# Mutating a minibinder against a Mur ligase C-terminal domain-containing protein

The target, a Mur ligase C-terminal domain-containing protein from Alphaproteobacteria: MQRLPPGPLVGRAPEGTEVWLDGGHNTAGGAAVAAALGELEERYARPLVLIVGMLGTKDVTGFLAHFVGLAREVVAVPVPGNDAALPAHMVAAAASALGLTASVAPDVATALHGLNTYPLSPEPRILICGSLYLAGAVLAENLSPPA

The starting minibinder, 94 residues long: MSAREKLIKILSDALDYLSDEEAAEFADSILSKAEDGDESFRELSQDLKFLLFLYDLYEKSKKKGASEEILEIIKDIIKALVEEIIETYKKSSQ

Here is the predicted structure of the unmutated complex.
């Protein structure tokens, strides 16, 4: 789990927002990420928002379960570039079934921008997670030169 | 660089316990399985395409003078994907 530097994608988030990236996608990866986030919460309490895209070959419920009681909300997004990508509404449905507040966005940029329409206080900590394919796409977008 | 040359470099960098010769042998084995066209290796083929994409992203970013923090993020994702490819390869070889 690593914090993203400033860039075109991170710049879509509300000012003062922490944006983190992880490729974790299985139950063990979810546990490790949740533990790291718990430590950050102890040092600097912020509402946690997950932006999640997952492949249908993974245990979606097992991964999301680690964030029950930790995440304020989940925004599900599609995963580009893999035939096994789970539709975002199915990821959101899995999160809702666990009792998490969940919604859908068409991509990460839209999910980040959407947080400006309902401000959280203090400014949120955002984790983009659920697949290595999503992590790679996010990096490619955030490292793009400005147009 | 060819896909083979890129993969050898990726494996050598990500798996620091491999000699260059061992990385080349492993690369050839992975590429051979991915090229068989068998549907059972579809996941491996997709992972290899993505791995090569990440390598190109890393090299392009380095050439443009990206910070060490940015380059480290890309390398961490490459390493995680290499570990997944190894697991997929081992399962398909049993």
């Amino acid at each position: 789990m690593q914090r993203l530097p400033p860039g075109p994608l991170v710049g879509r988030a509300p000012e003062g927002t922490e944006v983190w990236l992880d490729g974790g996608h299985n139950t063990a990866g979810g546990a490790a990420v949740a533990a790291a986030l718990g430590e950050l919460e102890e040092r600097y309490a912020r509402p946690l928002v997950l932006i999640v895209g997952m492949l249908g070959t993974k245990d979606v419920t097992g991964f999301l379960a680690h964030f029950v009681g930790l995440a304020r909300e989940v925004v599900a997004v599609p995963v580009p570039g893999n035939d096994a990508a789970l539709p975002a509404h199915m990821v959101a449905a899995a999160a809702s079934a666990l009792g998490l507040t969940a919604s859908v966005a068409p991509d990460v940029a839209t999910a980040l921008h959407g947080l400006n329409t309902y401000p959280l206080s203090p400014e949120p900590r955002i984790l983009i997670c659920g697949s290595l394919y999503l992590a790679g796409a996010v990096l490619a977008e955030n490292l793009s030169p400005p147009a | 660089m060819s896909a083979r040359e890129k993969l050898i470099k990726i494996l050598s960098d990500a798996l620091d316990y491999l000699s260059d010769e061992e990385a080349a042998e492993f690369a050839d084995s992975i590429l051979s399985k991915a090229e068989d066209g068998d549907e059972s290796f579809r996941e491996l083929s997709q992972d290899l395409k993505f791995l090569l994409f990440l390598y190109d992203l890393y090299e392009k970013s380095k050439k443009k003078g990206a910070s060490e923090e940015i380059l480290e993020i890309i390398k961490d994702i490459i390493k995680a994907l290499v570990e997944e490819i190894i697991e997929t390869y081992k399962k398909s070889s049993q």

The site centres on a largely nonpolar helical stretch of the target bearing L132, Y133, A135, G136, L139 and A140. Around it, target loops contribute Q2, P5, K58, D83 and L143. The binder meets this surface with its third and fourth helices.

All structures and binding outcomes here are computed, not measured. Each candidate is made from and compared with the template, the best design so far.

## D to N at position 47, L to R at position 57

Swapping in N47 and R57 is predicted to leave a far weaker binder. In the template, helix 3 hydrogen-bonds to target Y133 through D47 and rests against target A140 through L57. The candidate has no reliably modelled placement. A long, charged arginine seems ill suited to a nonpolar patch, although the paired mutations cannot be separated. The starting design remains the template.

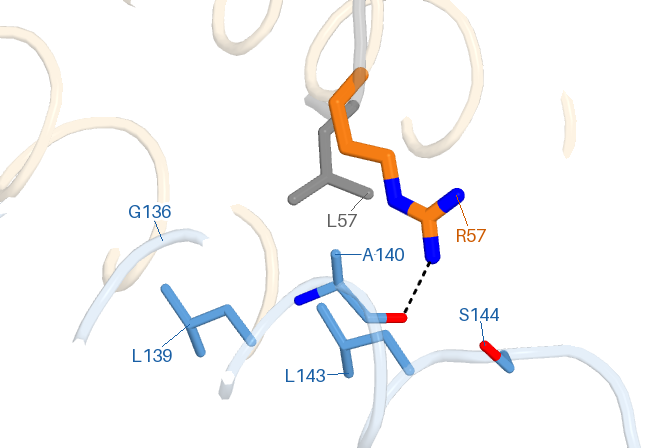
L to R at position 57 beside target L139, A140 and L143, with the old side chain gray, the new one orange and target residues blue. In every panel, a dashed line is a polar contact in that particular model; a bond that most other predictions lack is treated as absent in the text.

## A to Q at position 66, I to A at position 73, K to A at position 90

Carrying these mutations, the modelled complex appears more stable than the template's. Loop residue Q66 grazes target L143, where alanine made no steady contact. In helix 4, A73 keeps isoleucine's contact with target Q2 but gives up target L139, which binder L57 now reaches. Position 90 stays off the interface.

Binder I77 shifts from target L139 toward L132, and binder D76 loses its hydrogen bond to target Q2. A smaller residue at 73 may let the helices settle differently, though no mutation is isolated. This candidate becomes the template.

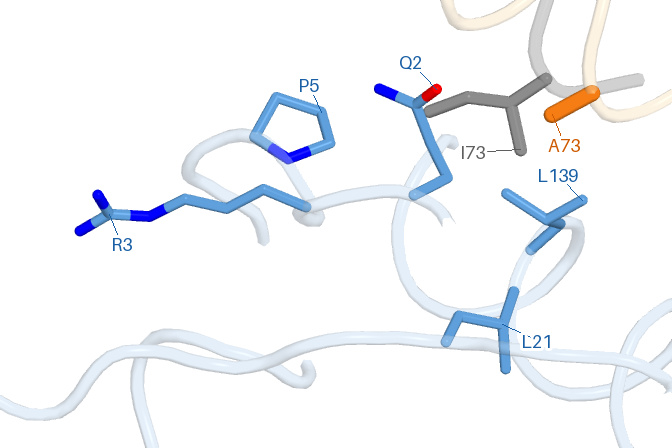
I to A at position 73, with target Q2, P5 and L139.

## F to L at position 50, I to M at position 70

For the L50 and M70 variant, the interface is predicted to bind better. Leucine covers target L132 and Y133 as phenylalanine did, so an aromatic ring seems unnecessary. Methionine retains isoleucine's contacts with target P5 and L143, leaves Q2, and adds L139 and N142. Its flexible, unbranched chain plausibly suits this uneven surface.

Binder L57 also reaches target L143, and binder Q66 hydrogen-bonds to the backbone of target S144, while binder A73 and A80 loosen their contacts. Both mutations enter the template.

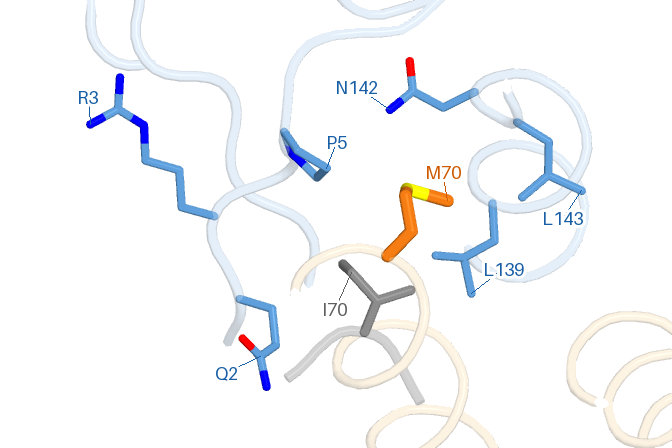
I to M at position 70, with target P5, L139, N142 and L143.

## R to K at position 42, E to N at position 72

After these mutations, the computed affinity is about the same. Lysine preserves the positive charge and the salt bridge to target D83. Position 72 only brushes target Q2 with either side chain, so its charge probably matters little. The template is unchanged.

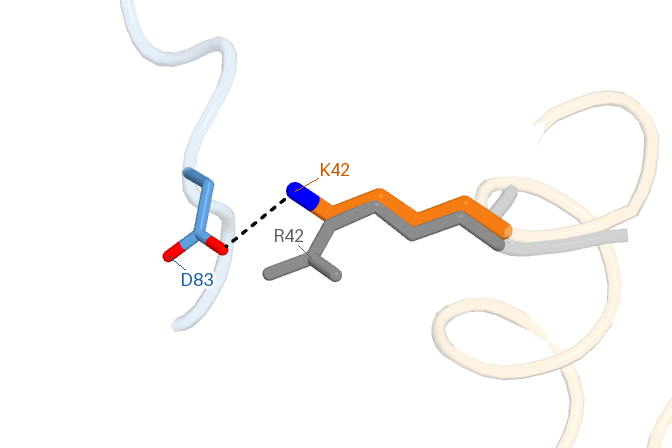
R to K at position 42, with target D83.

## F to W at position 53, I to T at position 77, L to T at position 81

This combination is a predicted gain for binding. Tryptophan keeps phenylalanine's contact with target A140 and extends over G136, where the absence of a side chain leaves room for a broad ring. Both threonines touch less than their predecessors: T77 retains target L139 but releases L132 and A135, and T81 only skims L132. Binder Q46 loses its hydrogen bond to the target D83 backbone, and binder L57 leaves target L139.

More bulk on helix 3 and less on helix 4 may fit the target helix better, but the credit belongs to the set. All three mutations are carried forward.

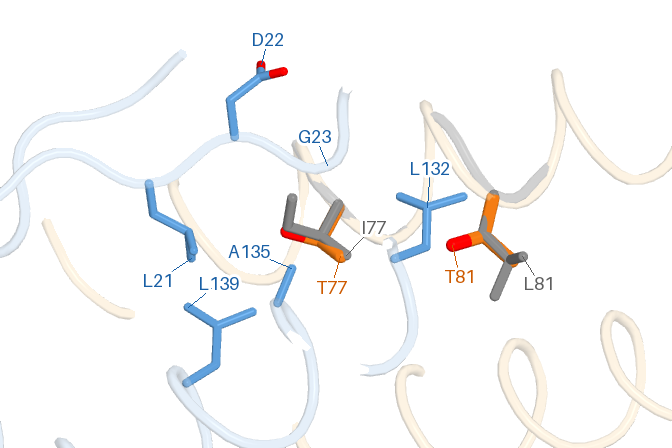
I to T at position 77 and L to T at position 81, with target L132, A135 and L139.

## S to A at position 61, E to N at position 72, A to G at position 80

These mutations appear to have little effect on modelled binding. Before and after, positions 61, 72 and 80 make only glancing contact with target L143, Q2 and L132, respectively, so there is presumably little to lose. Binder L57 regains target L139 while binder M70 slips off L143. The template stands.

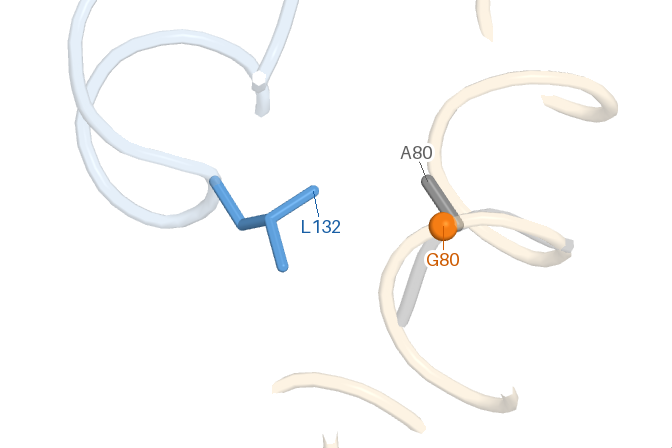
A to G at position 80, with target L132.

## S to E at position 32, S to A at position 61, E to N at position 72

Swapping in E32, A61 and N72 is expected to leave a roughly equal binder. Position 32, in helix 2, has no steady target contact, and the other two remain peripheral. Binder Q46 gains a hydrogen bond to target N82 and binder L57 picks up target L139, but both L57 and M70 lose target L143. These shifts may offset one another, and none of the mutations is kept.

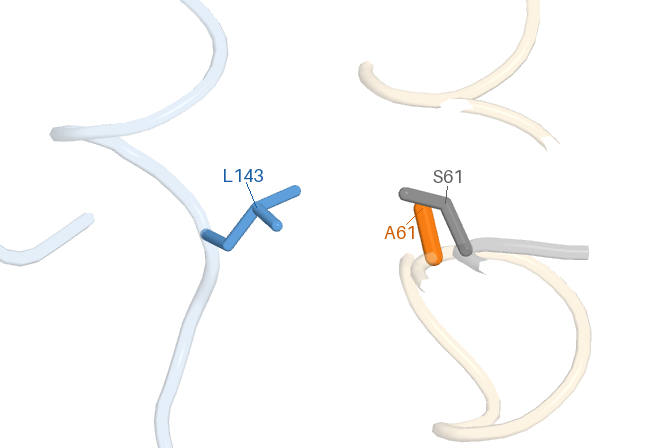
S to A at position 61, with target L143.

## D to L at position 47, D to S at position 76, T to V at position 77

Carrying these mutations, the predicted complex appears about as stable as the template's. L47 keeps the backbone hydrogen bond with target Y133 and replaces aspartate's side-chain bond with nonpolar contact. S76 still touches target Q2 but lacks the hydrogen bond that D76 makes in the current template. Valine, shaped like threonine, holds target L139 and adds A135. Binder Q46 loses its backbone bond to target Y133.

Added nonpolar contact may compensate for the missing hydrogen bonds, and neither aspartate looks indispensable. The template is retained.

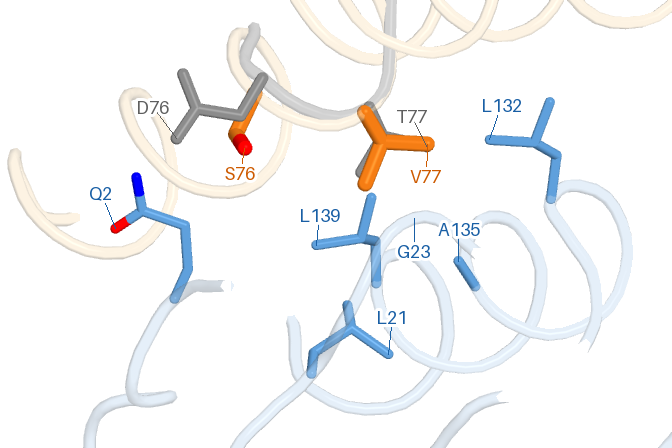
T to V at position 77 and D to S at position 76, with target Q2, A135 and L139.

## M to S at position 70, A to F at position 80, T to Y at position 81

For this variant, the interface is predicted to bind far worse, and no dependable arrangement of the complex emerges. Serine is too short to span target P5, L139, N142 and L143 as methionine does. Aromatic rings also replace two small residues at the edge of target L132. Lost contact, crowding or both could be responsible. The candidate is set aside.

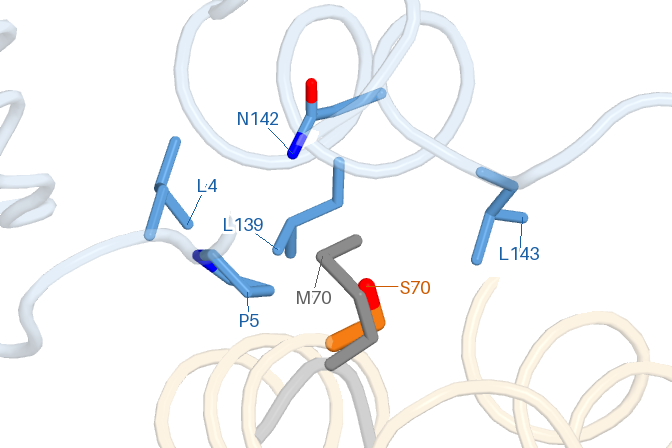
M to S at position 70, laid onto the template's pose, with target P5, L139, N142 and L143.

## L to N at position 50, L to Y at position 57, E to I at position 84

After these mutations, the predicted affinity is far lower, and the binder's placement is uncertain. Polar asparagine replaces the leucine against target L132 and Y133, and bulky tyrosine replaces the one against target A140 and L143. Isoleucine cannot form the salt bridge that binder E84 makes with target K58. Any of these changes could contribute, and the template stays.

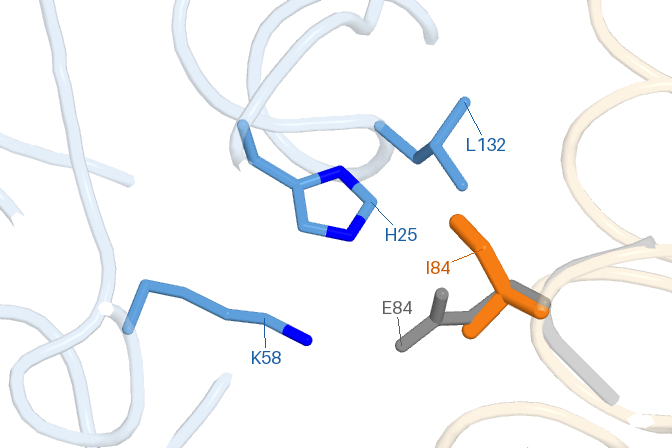
E to I at position 84, laid onto the template's pose, with target H25, K58 and L132.

## E to I at position 69, M to F at position 70

This pair is a large predicted loss for binding. I69 lies against target P5 as glutamate did. F70 keeps target P5, N142 and L143 but exchanges L139 for S144. Binder I74 also loses target L139, and binder D76 parts from target Q2, which hydrogen-bonds to binder T77 instead.

The rigid ring may displace helix 4 from target L139, although an effect of removing the charge at 69 cannot be excluded. Neither mutation is adopted.

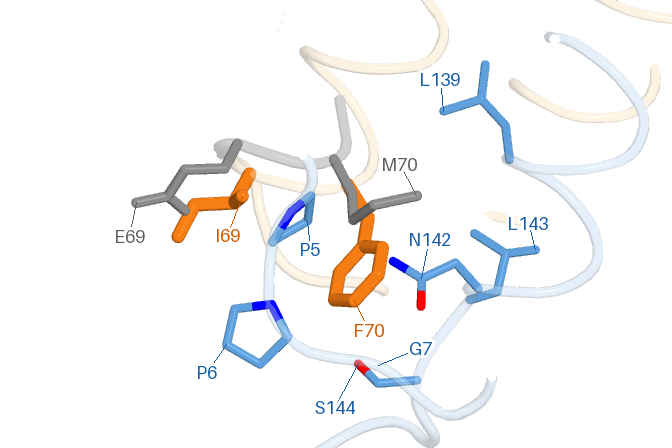
M to F at position 70 and E to I at position 69, with target P5, L139, N142, L143 and S144.

## R to K at position 42, S to A at position 61

These mutations appear to leave computed binding essentially unchanged. Here K42 makes no steady contact with the target, and A61 still only grazes target L143. Binder L57 gains target L139, binder M70 loses L143, and binder D76 loses Q2. Since lysine fares similarly with and without the salt bridge to target D83, that bridge probably contributes little. The template is kept.

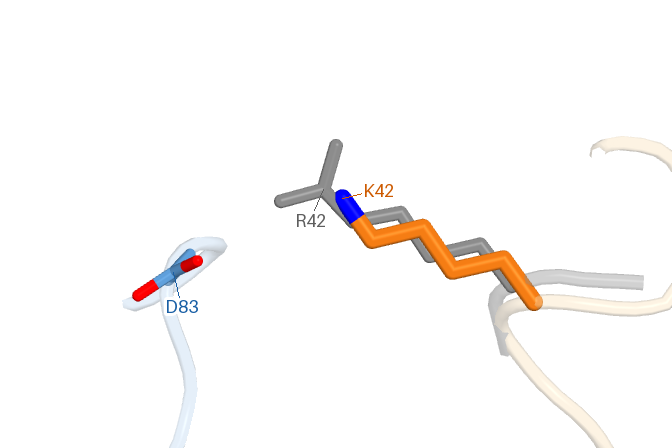
R to K at position 42, with target D83.

## L to K at position 50, L to K at position 57, E to D at position 69

Swapping in K50, K57 and D69 is predicted to leave a much weaker binder, with no trustworthy model of the complex. The lysines put charge where leucines covered target L132, Y133, A140 and L143. The cost of removing water from those charges is a likelier explanation than the shortened acid beside target P5. The template does not change.

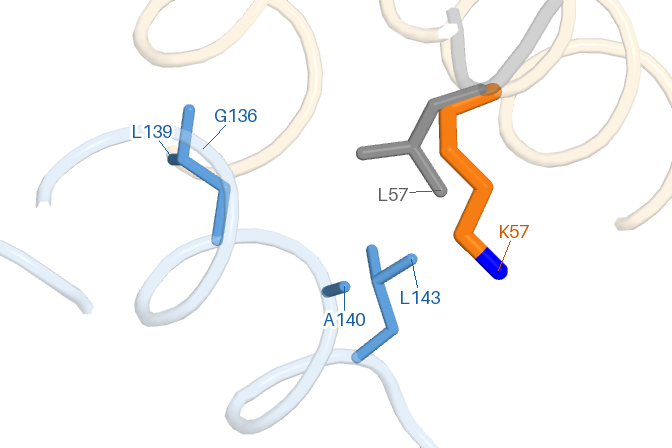
L to K at position 57, laid onto the template's pose, with target L139, A140 and L143.

## R to H at position 42, I to R at position 74, T to W at position 77

Carrying these mutations, the modelled complex appears far less stable, and its geometry is unresolved. Binder I74 and T77 both rest on target L139 in the template. Arginine brings charge to that leucine, and tryptophan probably overfills a space that accepts isoleucine, threonine or valine. Histidine is a poor salt-bridge partner for target D83, but that seems the smaller change. The candidate is discarded.

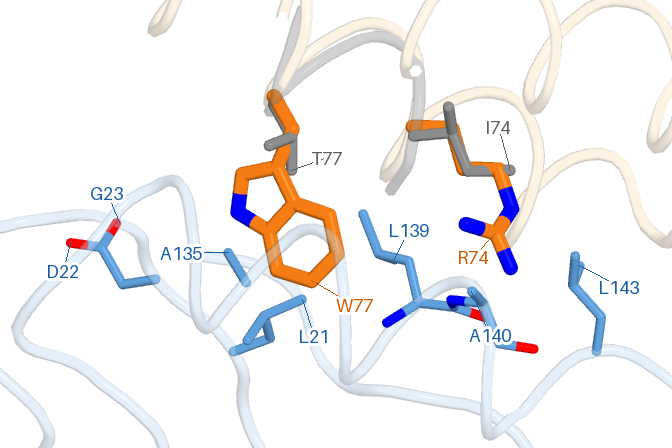
T to W at position 77 and I to R at position 74, laid onto the template's pose, with target A135, L139 and L143.

## Q to L at position 46, Q to R at position 66, A to N at position 73

For this variant, predicted binding is far worse, with no credible docked structure. In the template, Q46 makes a backbone hydrogen bond to target Y133, Q66 engages target L143 and S144, and A73 sits lightly against target Q2, L4 and L139. Arginine may disturb the loop contact, or asparagine may bury a polar group, but the contacts do not identify a cause. The template stands.

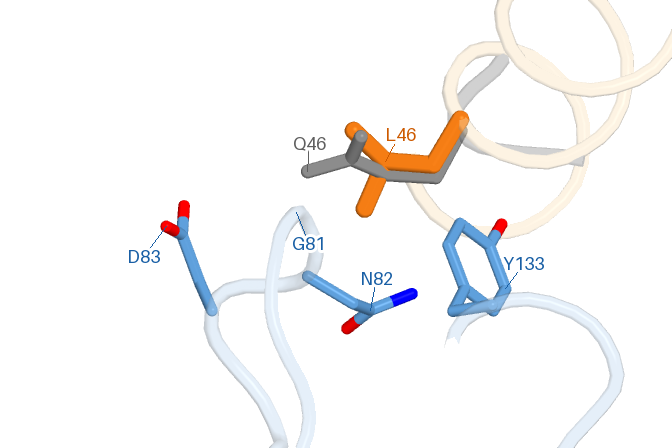
Q to L at position 46, laid onto the template's pose, with target N82, D83 and Y133.

## The final design and the target's preferences

The best design overall carries L50, W53, Q66, M70, A73, T77, T81 and A90. It is predicted to bind far better than the start, with a confidently modelled interface.

Its sequence: MSAREKLIKILSDALDYLSDEEAAEFADSILSKAEDGDESFRELSQDLKLLLWLYDLYEKSKKKGQSEEMLEAIKDTIKATVEEIIETYAKSSQ

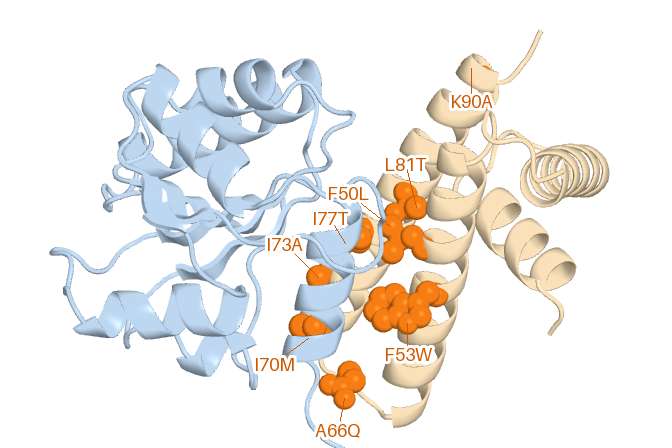
The final complex, with the target pale blue, the binder pale orange and side chains that differ from the start as orange spheres.

The predictions favor nonpolar coverage of the target helix, though mutations made in groups leave individual contributions uncertain. On binder helix 3, this means leucine at 50 against target L132 and Y133, tryptophan at 53 over G136 and A140, and leucine at 57 against A140 and L143. On helix 4, it means flexible methionine at 70, isoleucine at 74 and compact threonine or valine at 77, all meeting target L139, with small residues at 73, 80 and 81.

At the rim, the favored design pairs binder Q46 and D47 with target Y133, binder Q66 with the target S144 backbone, and binder E84 with target K58. Binder positions 32, 42, 47, 61, 72 and 76 each tolerate some substitution. The predictions argue against charge at 50, 57 or 74, a polar residue at 50, serine or phenylalanine at 70, and large rings at 57, 77, 80 or 81.